# An Antibody Fv Against UPF0102 Protein CVV03_03100, One Substitution at a Time

Our target is UPF0102 protein CVV03_03100, from Bacillota, and the binder is an antibody Fv.

Target sequence: MAISVVFNLNNRFNNRELGALGENLVISILKEKGCAILRQNFRSRYGEIDIVAKDRGSIVFIEVKTRKSTRYGTPEEAVDLRKQKQLRLMALHYLSKHFTPSAGYRFDVYSILLNKDNQPESIKVLENCF

Starting design, VH and then VL, each numbered sequentially along its own chain: VH: QVQLQQSDAELVKPGASVKISCKASGYNYTVRYIHWVKQKPEQGLEWIGYISLSDGRTKYNEKFKGKATLTADKSSSTAYMQLNSLTSEDSAVYFCKMLVPPYWGQGTTLTVSS VL: DIVMTQSQKFMSTSLGNRVSVTCKASQNIGNFLAWFQQKPGQSPKTLIYSASRRFSGVPDRFTGSGSGTDFTLTINNVQSEDLAEYFCQQQDSAPFTFGGGTKLEIK

Structure prediction before any mutation:
């Protein structure tokens, strides 16, 4: 029982597991919106994009920010300028390989706060935010 | 905790319309989809459609187009489903639910009777 | 539309046993599947989402497995309160269809 309690530290995830949970939740929301999921965890020498999706005629590049509930904060924050530049370079790289002359594009941020049971306490979406 | 509170049971006559509500509370979400589900006694669950509380976007199961109309009031976090031209086939329990997070309302029983 | 098939409408078991409820999708839905429990006169309650993730408050004797088209809800050490109907729902694309349900009985 005591060892089981320690091994089953319910609601304790490492950062990779939290990221995967957050991304799965975002993909579920995107599917509700009717988006097609084009790529997940797209990597290049310029960095990483968490999700690439298609929303109607637009290609959407998505950053997912996932945090556990803390005493004092939420994960709701703007993407800093360095990350914005990285995401734009990643988007340019992606679009150059998948050219669609009439397609628009945008950048969205999903901010997810998980409670102690790893259930979403807050989900905020910042569409077209840079 | 997220809570979905539905309006009370309804007894209505054939040919009438009814409007069922679903109020969402206990959440801090920018994007919220409220889904509607029909269950007749001893039958399975049928997905009717959804509405977004953020922008009013809807999606309907083709079977329910013309029967159900989904609306929302973002300021009160309330979704509504109007059912038109009621017949006995519309007698059922109607649930609202969310997929993310996966909560269910308590259900609203609709009885269509002469 | 994606058809969700629960091939067994009824299952019978004894307290303490293990049972498995199956659900098959007519096309690949990844892990976007949920399991619900419904007792008579009650609204459904979510057991599992994303194929294998237990919802808050769900006992660990309930486990979900599978991906793609074949999914299983396993109930270990069946308790008397597990007497209910169990439904799957695909959450991959609209219309978000349900399986026909499986009623679990205890003999």
């Amino acid at each position: 029982m005591a060892i089981s309690v320690v091994f089953n530290l319910n609601n304790r995830f490492n950062n990779r597991e939290l990221g995967a949970l957050g991304e799965n939740l975002v993909i579920s929301i995107l599917k509700e919106k009717g988006c097609a999921i084009l790529r997940q965890n797209f990597r290049s020498r310029y960095g990483e994009i968490d999700i690439v999706a298609k929303d109607r005629g637009s290609i959407v590049f998505i950053e997912v920010k996932t945090r556990k509930s803390t005493r004092y904060g939420t994960p709701e924050e703007a993407v800093d300028l360095r990350k914005q530049k990285q995401l734009r370079l990643m988007a340019l790289h992606y679009l150059s390989k998948h050219f669609t002359p009439s397609a628009g594009y945008r950048f969205d941020v999903y901010s997810i706060l998980l409670n102690k049971d790893n259930q979403p306490e807050s989900i905020k979406v910042l569409e077209n935010c840079f | 905790q997220v809570q979905l509170q539905q309006s009370d049971a309804e007894l209505v006559k054939p040919g009438a319309s009814v409007k069922i509500s679903c109020k969402a509370s206990g959440y801090n979400y920018t994007v919220r989809y409220i889904h509607w589900v029909k269950q007749k006694p001893e039958q399975g669950l049928e997905w009717i459609g959804y509405i977004s509380l953020s922008d009013g976007r809807t999606k309907y199961n083709e079977k329910f187009k013309g029967k159900a109309t989904l609306t929302a009031d973002k300021s009160s976090s309330t979704a509504y489903m109007q059912l038109n031209s009621l017949t006995s086939e519309d007698s059922a329990v109607y649930f609202c639910k969310m997929l993310v997070p996966p909560y269910w309302g308590q259900g609203t029983t609709l009885t269509v009777s002469s | 539309d994606i058809v969700m098939t629960q091939s067994q409408k009824f299952m019978s078991t004894s307290l303490g046993n293990r049972v498995s409820v199956t659900c098959k999708a007519s096309q690949n839905i990844g892990n976007f599947l949920a399991w619900f429990q419904q007792k008579p006169g009650q609204s459904p309650k979510t057991l599992i989402y994303s194929a294998s993730r237990r919802f808050s408050g769900v006992p660990d004797r309930f486990t979900g497995s599978g991906s793609g088209t074949d999914f299983t809800l396993t109930i270990n050490n069946v308790q008397s309160e597990d007497l209910a109907e169990y439904f799957c729902q695909q959450q991959d694309s609209a219309p978000f269809t349900f399986g026909g349900g499986t009623k679990l009985e205890i003999k």

Every structure and every effect described here was computed by a model; nothing was measured in an assay.

## CDR-H3 and CDR-L2

The first variant paired V100I in CDR-H3 of VH with R53M in CDR-L2 of VL. It ranked better than the starting design, so it became the working design. Val100 had packed against the target's Ile29; Ile100 reached both Ser28 and Ile29. On the light chain, Arg53 and then Met53 lay against the target's Leu21. Extra nonpolar surface may have helped, but the two substitutions came together, and neither can claim the credit.

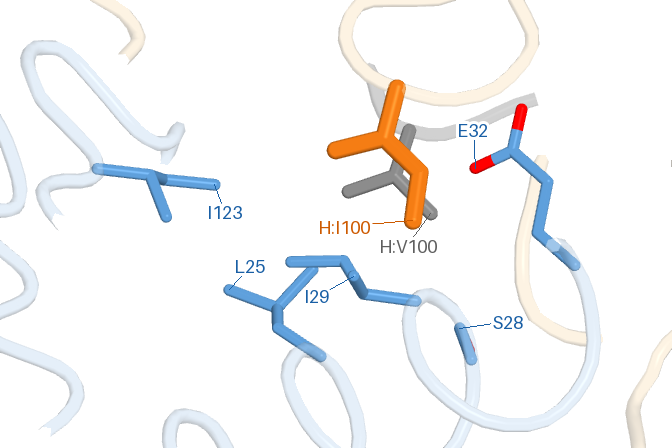
Close-up of V100I in VH, with the old side chain gray, the new one orange, and the target's Leu25, Ser28, Ile29, Glu32 and Ile123 blue. The close-ups each come from a single predicted structure, whose polar contacts are dashed; a bond that most other predictions lack is treated as absent in the text.

## The Lys31 to Lys33 stretch of the target

Next came two heavy-chain substitutions, Y33W in CDR-H1 and R57L in CDR-H2. The predicted effect was strongly negative, and the working design stayed as it was. Before the change, Tyr33 had rested on the target's Glu32 and Lys33. Arg57 had formed a salt bridge with the target's Asp55, while sitting close to the like charges of Lys33 and Arg56. Afterward, the model gave no reliable placement for either new residue. Losing the Arg57 charge or adding bulk at 33 could each be involved; this pair cannot tell us which.

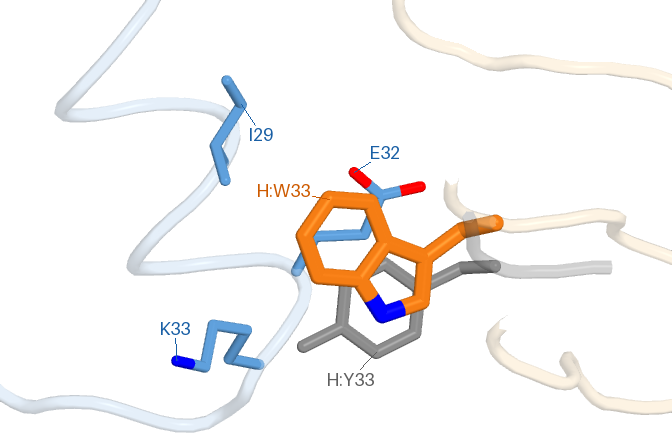
Close-up of Y33W in VH, with the target's Ile29, Glu32 and Lys33.

The same CDR-H1 position then took a much smaller residue, Y33A. This variant ranked about level with the working design, which was kept. Tyr33 had covered Glu32 and Lys33 on the target, and Ala33 still touched Glu32. Nearby, the Arg57 side chain gained a hydrogen bond to the backbone of Lys33, while Thr30 lost its packing against Val125. The inference is that the large aromatic ring at 33 contributed little that the rest of the interface could not make up.

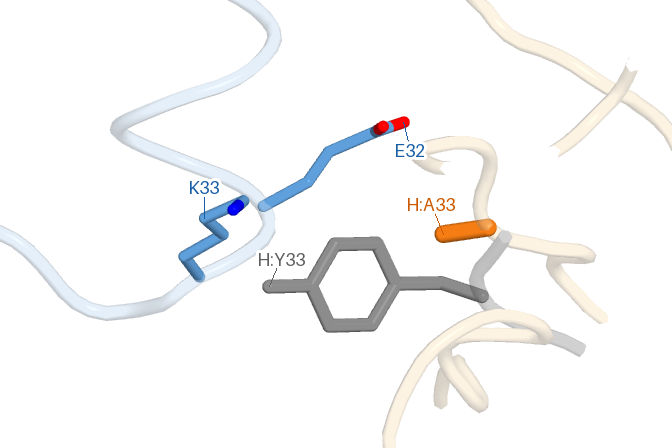
Close-up of Y33A in VH, with the target's Glu32 and Lys33.

Over on VL, D92Q changed a CDR-L3 residue facing the target's Lys31. It was expected to reduce affinity, and it was not carried forward. Asp92 had made a salt bridge with Lys31. Gln92 stayed with the same lysine, through a hydrogen bond and some packing. An ionic contact had become a merely polar one, but with the lysine still engaged, the contacts alone do not settle why the variant ranked worse.

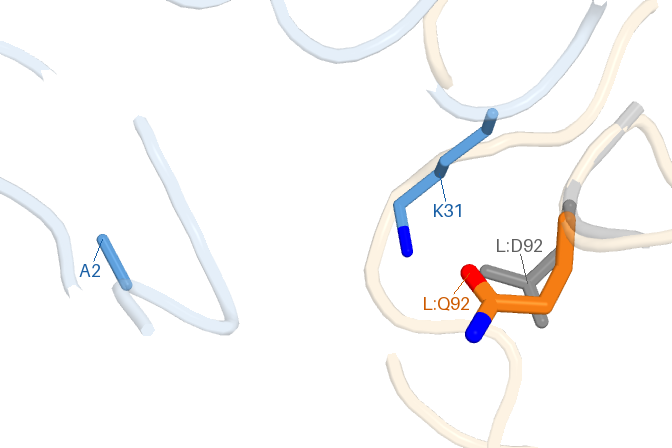
Close-up of D92Q in VL, with the target's Ala2 and Lys31.

H35Y followed, in CDR-H1 of the heavy chain. It ranked far worse, and the working design was left unchanged. His35 had both hydrogen-bonded to the target's Glu32 and packed against it. The model could not place Tyr35 with any confidence, so there are no dependable new contacts to compare. One plausible reason is size: tyrosine is larger than histidine, and the space beside Glu32 may not have accommodated it.

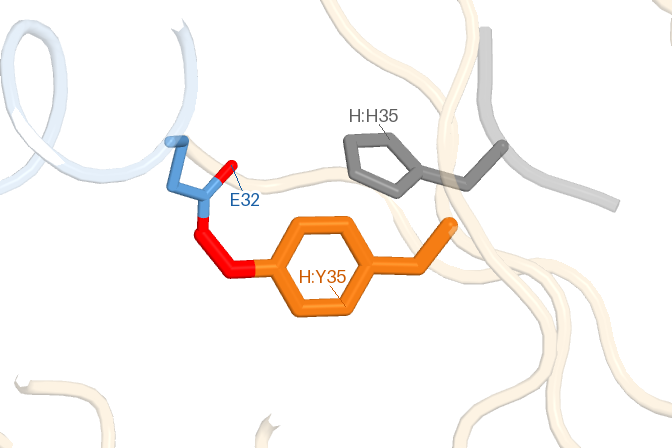
Close-up of H35Y in VH, with the target's Glu32.

## CDR-H1 beside Lys33 and Val125

Still in CDR-H1, V31D swapped a nonpolar side chain for an acidic one. The predicted effect was positive, and this variant became the working design. Val31 had packed against the target's Val125. Asp31 gave that up and only grazed Lys33, while the Arg57 side chain gained a hydrogen bond to the Lys33 backbone. The likely reason is charge: a negative side chain suits a place close to a lysine, even where the modelled contact is light.

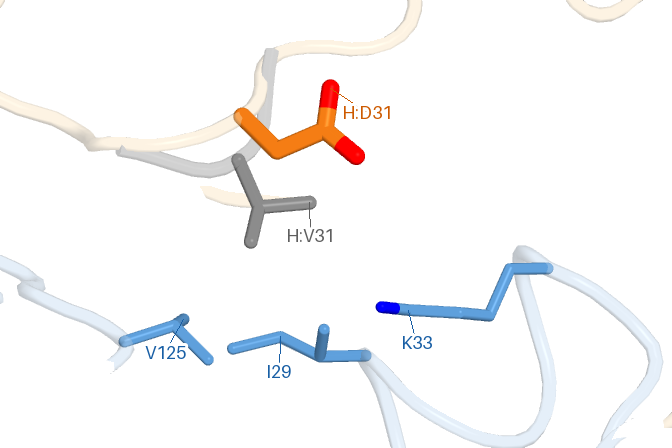
Close-up of V31D in VH, with the target's Ile29, Lys33 and Val125.

## The light chain around Asn24 and Lys31

S50Q, in CDR-L2, put a longer polar side chain near the target's Asn24. No real change in affinity was predicted, and the working design carried on. Ser50 had made a hydrogen bond to Asn24. Gln50 bonded to the backbone of Asn24, packed against that residue and added a hydrogen bond to Ser28. At the same time, VL Asn31 lost its own hydrogen bond to Asn24. The extra reach of glutamine may simply have been offset by that loss.

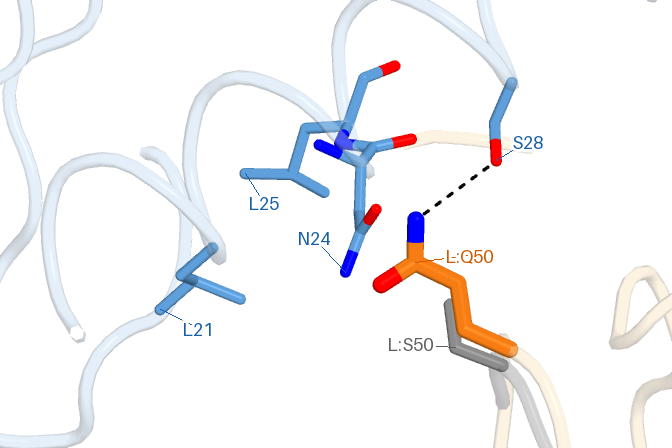
Close-up of S50Q in VL, with the target's Leu21, Asn24, Leu25 and Ser28.

That neighbor was the next to change, with N31I in CDR-L1. Again the variant ranked about the same, and it was not adopted. Asn31 had hydrogen-bonded to the target's Asn24, whereas Ile31 made only slight contact with it. Ser50 lost its hydrogen bond to Asn24 too, and Arg57 of VH lost the one to the Lys33 backbone. With so many polar contacts gone at so little predicted cost, we can infer that the Asn24 bonds added little.

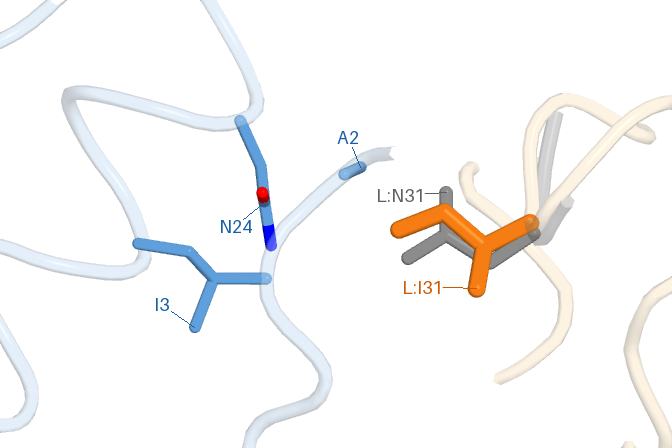
Close-up of N31I in VL, with the target's Ala2, Ile3 and Asn24.

CDR-L3 came up once more with D92G, which removed the side chain opposite Lys31 altogether. The predicted effect was close to neutral, so the working design stood. The salt bridge between Asp92 and the target's Lys31 disappeared, leaving Gly92 just brushing that lysine. Elsewhere, VH Asn28 gained a hydrogen bond to Lys124, but Tyr50 and VL Asn31 each lost one. Set beside D92Q, this is instructive: losing the salt bridge cannot by itself explain why glutamine ranked worse. The contacts leave that difference open.

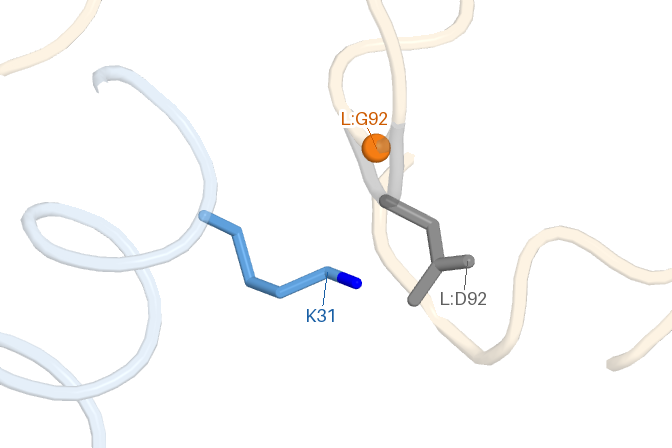
Close-up of D92G in VL, with the target's Lys31.

## CDR-H2 and the light chain around Gln119

Two tyrosines changed together in the next variant: Y50H in CDR-H2 of VH, and Y49L in the VL framework. The pair ranked level with the working design and was not taken up. His50 kept the side-chain hydrogen bond to the backbone of the target's Glu32, though it lost Tyr50's packing there. Leu49 merely skimmed Gln119, which Tyr49 had both hydrogen-bonded and packed against. Histidine can still hydrogen-bond, which may be why position 50 coped, but the pairing hides any separate effects.

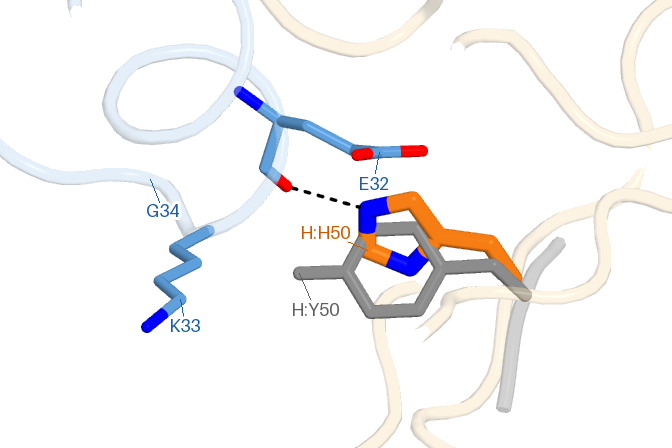
Close-up of Y50H in VH, with the target's Glu32, Lys33 and Gly34.

M53V then revisited CDR-L2 of the light chain, trading one nonpolar side chain for a shorter one. It was expected neither to enhance nor to reduce affinity, and Met53 stayed. In the working design at this point, Met53 made only light contact with the target's Leu21. Val53 touched Leu21 just as lightly, along with Gln119. Both residues are nonpolar and neither was deeply engaged, which fits the lack of change.

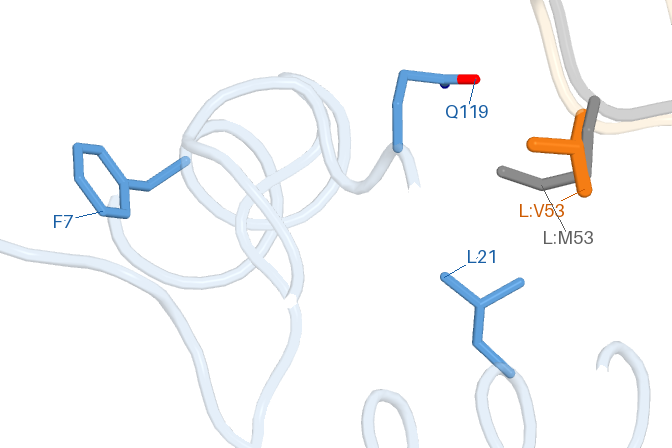
Close-up of M53V in VL, with the target's Phe7, Leu21 and Gln119.

G30Q and F32T, both in CDR-L1 of VL, arrived together. The predicted effect was again about neutral, and the working design remained. Gly30 had no steady contact with the target, while Gln30 formed a hydrogen bond to Lys31. Phe32 had covered Ile27, Ser28 and Lys31; the smaller, more polar Thr32 kept only Lys31. Asn31 and Ser50 also lost their hydrogen bonds to Asn24. A new polar contact may have balanced the lost aromatic surface, although neither change was tested alone.

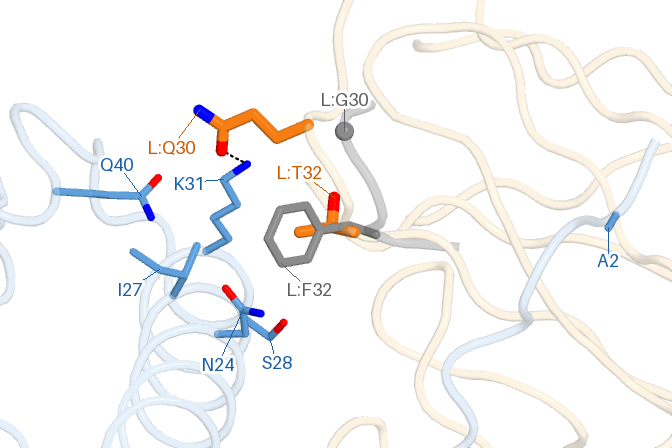
Close-up of G30Q and F32T in VL, with the target's Ala2, Asn24, Ile27, Ser28, Lys31 and Gln40.

The following variant joined D55N in CDR-H2 of VH to F55H in CDR-L2 of VL. It, too, ranked about the same, and nothing was carried forward. VH residue 55 had no steady contact with the target either before or after. On VL, Phe55 had packed against Gln119, and His55 hydrogen-bonded to it instead. A polar partner for a polar glutamine seems a fair exchange for the aromatic packing, as far as this combined test can show.

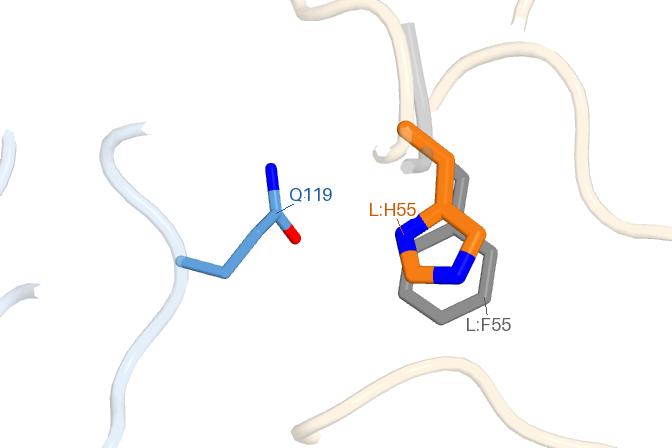
Close-up of F55H in VL, with the target's Gln119.

## CDR-L3 and CDR-H1

Q91H, in CDR-L3 of VL, replaced one polar side chain with another that carries an aromatic ring. This variant ranked better and became the working design. The local contacts were slight: Gln91 had skirted the target's Lys31, and His91 skirted both Ser28 and Lys31. Farther away, VH Pro101 came to rest on Pro120, while Arg57 lost its hydrogen bond to the Lys33 backbone and VL Phe55 lost its packing against Gln119. These contacts do not clearly account for the predicted gain.

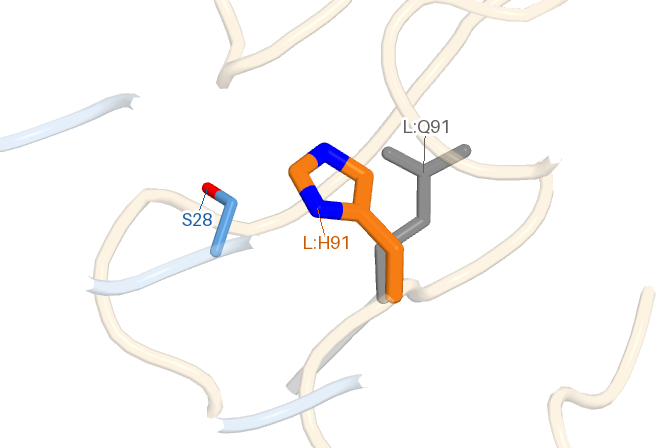
Close-up of Q91H in VL, with the target's Ser28.

Y33E in CDR-H1 of VH was then combined with F32L in CDR-L1 of VL. The ranking hardly moved, and the working design was retained. Glu33 formed a salt bridge with the target's Lys33 but also sat near the like charge of Glu32. Leu32 kept contact with Ser28 and Lys31, losing the Ile27 packing that Phe32 had made. Attraction to one neighbor and repulsion from the other may have roughly cancelled at position 33, though the second substitution clouds the reading.

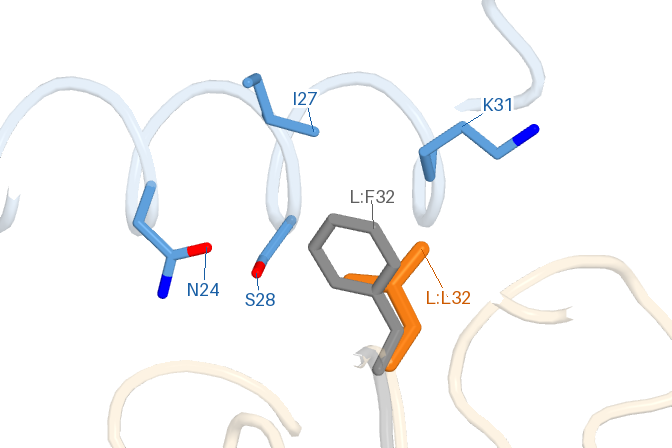
Close-up of F32L in VL, with the target's Asn24, Ile27, Ser28 and Lys31.

Next, Y29W in CDR-H1 of VH came with F96G in CDR-L3 of VL. This pair was expected to reduce affinity greatly, and it was dropped. Trp29 still lay against Pro120, Ser122 and Ile123 but lost Tyr29's side-chain hydrogen bond to the Pro120 backbone. Gly96 lost the packing that Phe96 had made on Glu32. His35 and Ile100 also lost packing, on Glu32 and Ile29. Loss of the tyrosine's hydrogen bond, the phenylalanine's bulk, or both could be responsible.

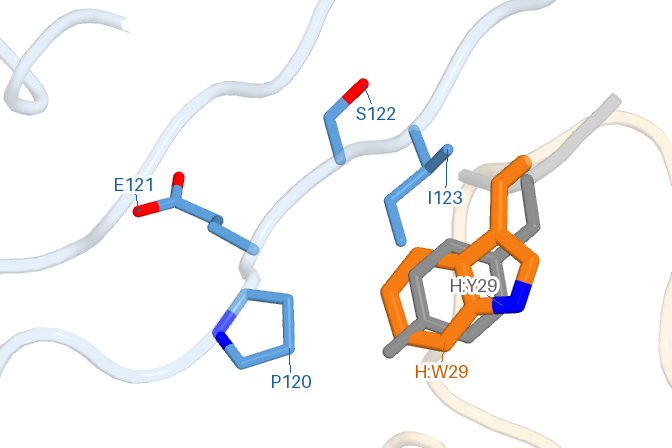
Close-up of Y29W in VH, with the target's Pro120, Glu121, Ser122 and Ile123.

Y33D in CDR-H1 of VH was paired with F55L in CDR-L2 of VL. The variant ranked about even with the working design, which therefore stayed in place. Asp33 made a salt bridge with the target's Lys33 while lying close to the like-charged Glu32. Leu55 grazed Gln119 much as Phe55 had, and Tyr50 of VH lost its hydrogen bond to the Glu32 backbone. As with glutamate, mixed charge effects offer a reasonable explanation, but not an isolated one.

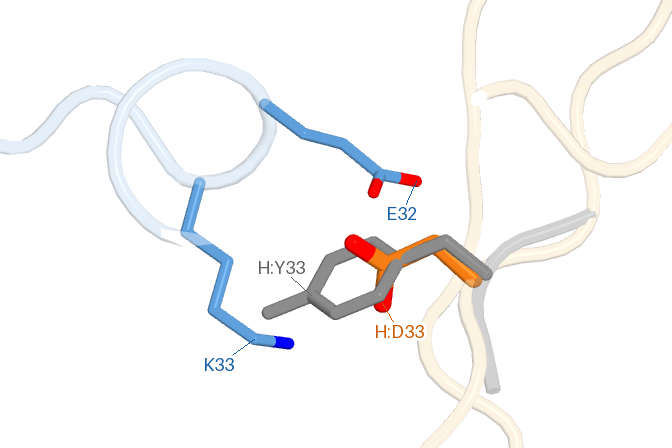
Close-up of Y33D in VH, with the target's Glu32 and Lys33.

## The overall best design

The best design overall was the variant that brought in Q91H. It carried V31D and V100I in VH, with R53M and Q91H in VL, and it ranked far better than the starting design.

Final design, VH and then VL: VH: QVQLQQSDAELVKPGASVKISCKASGYNYTDRYIHWVKQKPEQGLEWIGYISLSDGRTKYNEKFKGKATLTADKSSSTAYMQLNSLTSEDSAVYFCKMLIPPYWGQGTTLTVSS VL: DIVMTQSQKFMSTSLGNRVSVTCKASQNIGNFLAWFQQKPGQSPKTLIYSASMRFSGVPDRFTGSGSGTDFTLTINNVQSEDLAEYFCQQHDSAPFTFGGGTKLEIK

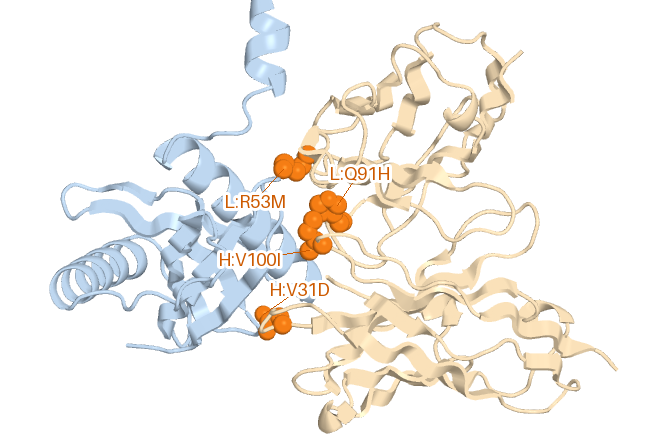
The whole final complex, with the target pale blue, the binder pale orange, and the side chains that differ from the start shown as orange spheres.

## What this target wants from a binder

The predictions favor a heavy chain that holds on to the target's Glu32. His35 mattered most clearly: it hydrogen-bonded there, and the single change to tyrosine ranked far worse. Next to it, an acidic residue at VH 31 suited Lys33, and in the final model Asp31 formed a salt bridge with that lysine.

Nonpolar side chains were favored at VH 100, against Ser28 and Ile29, and at VL 53, near Leu21, although those gains arrived together. Valine did about as well as methionine at VL 53. Histidine at VL 91 was favored for reasons the contacts leave unclear.

Tyr29 of VH, against Pro120 to Ile123, and Phe96 of VL, against Glu32, are best kept as a pair, since changing both was strongly unfavorable and neither was tested alone. In the final model, the backbones of VH Asn28 and Thr30 also bonded with Ile123, but no variant tested those positions.

Other places looked tolerant. VH 33 accepted alanine alone, and acidic residues in combinations. VL 31 and 50 could change their polar contacts with Asn24 at little predicted cost.

What to avoid, on these predictions, is tyrosine at VH 35, glutamine at VL 92, and Y33W together with R57L. The salt bridge from VL Asp92 to Lys31 is reasonable to keep, but glycine's neutral result argues against calling it essential.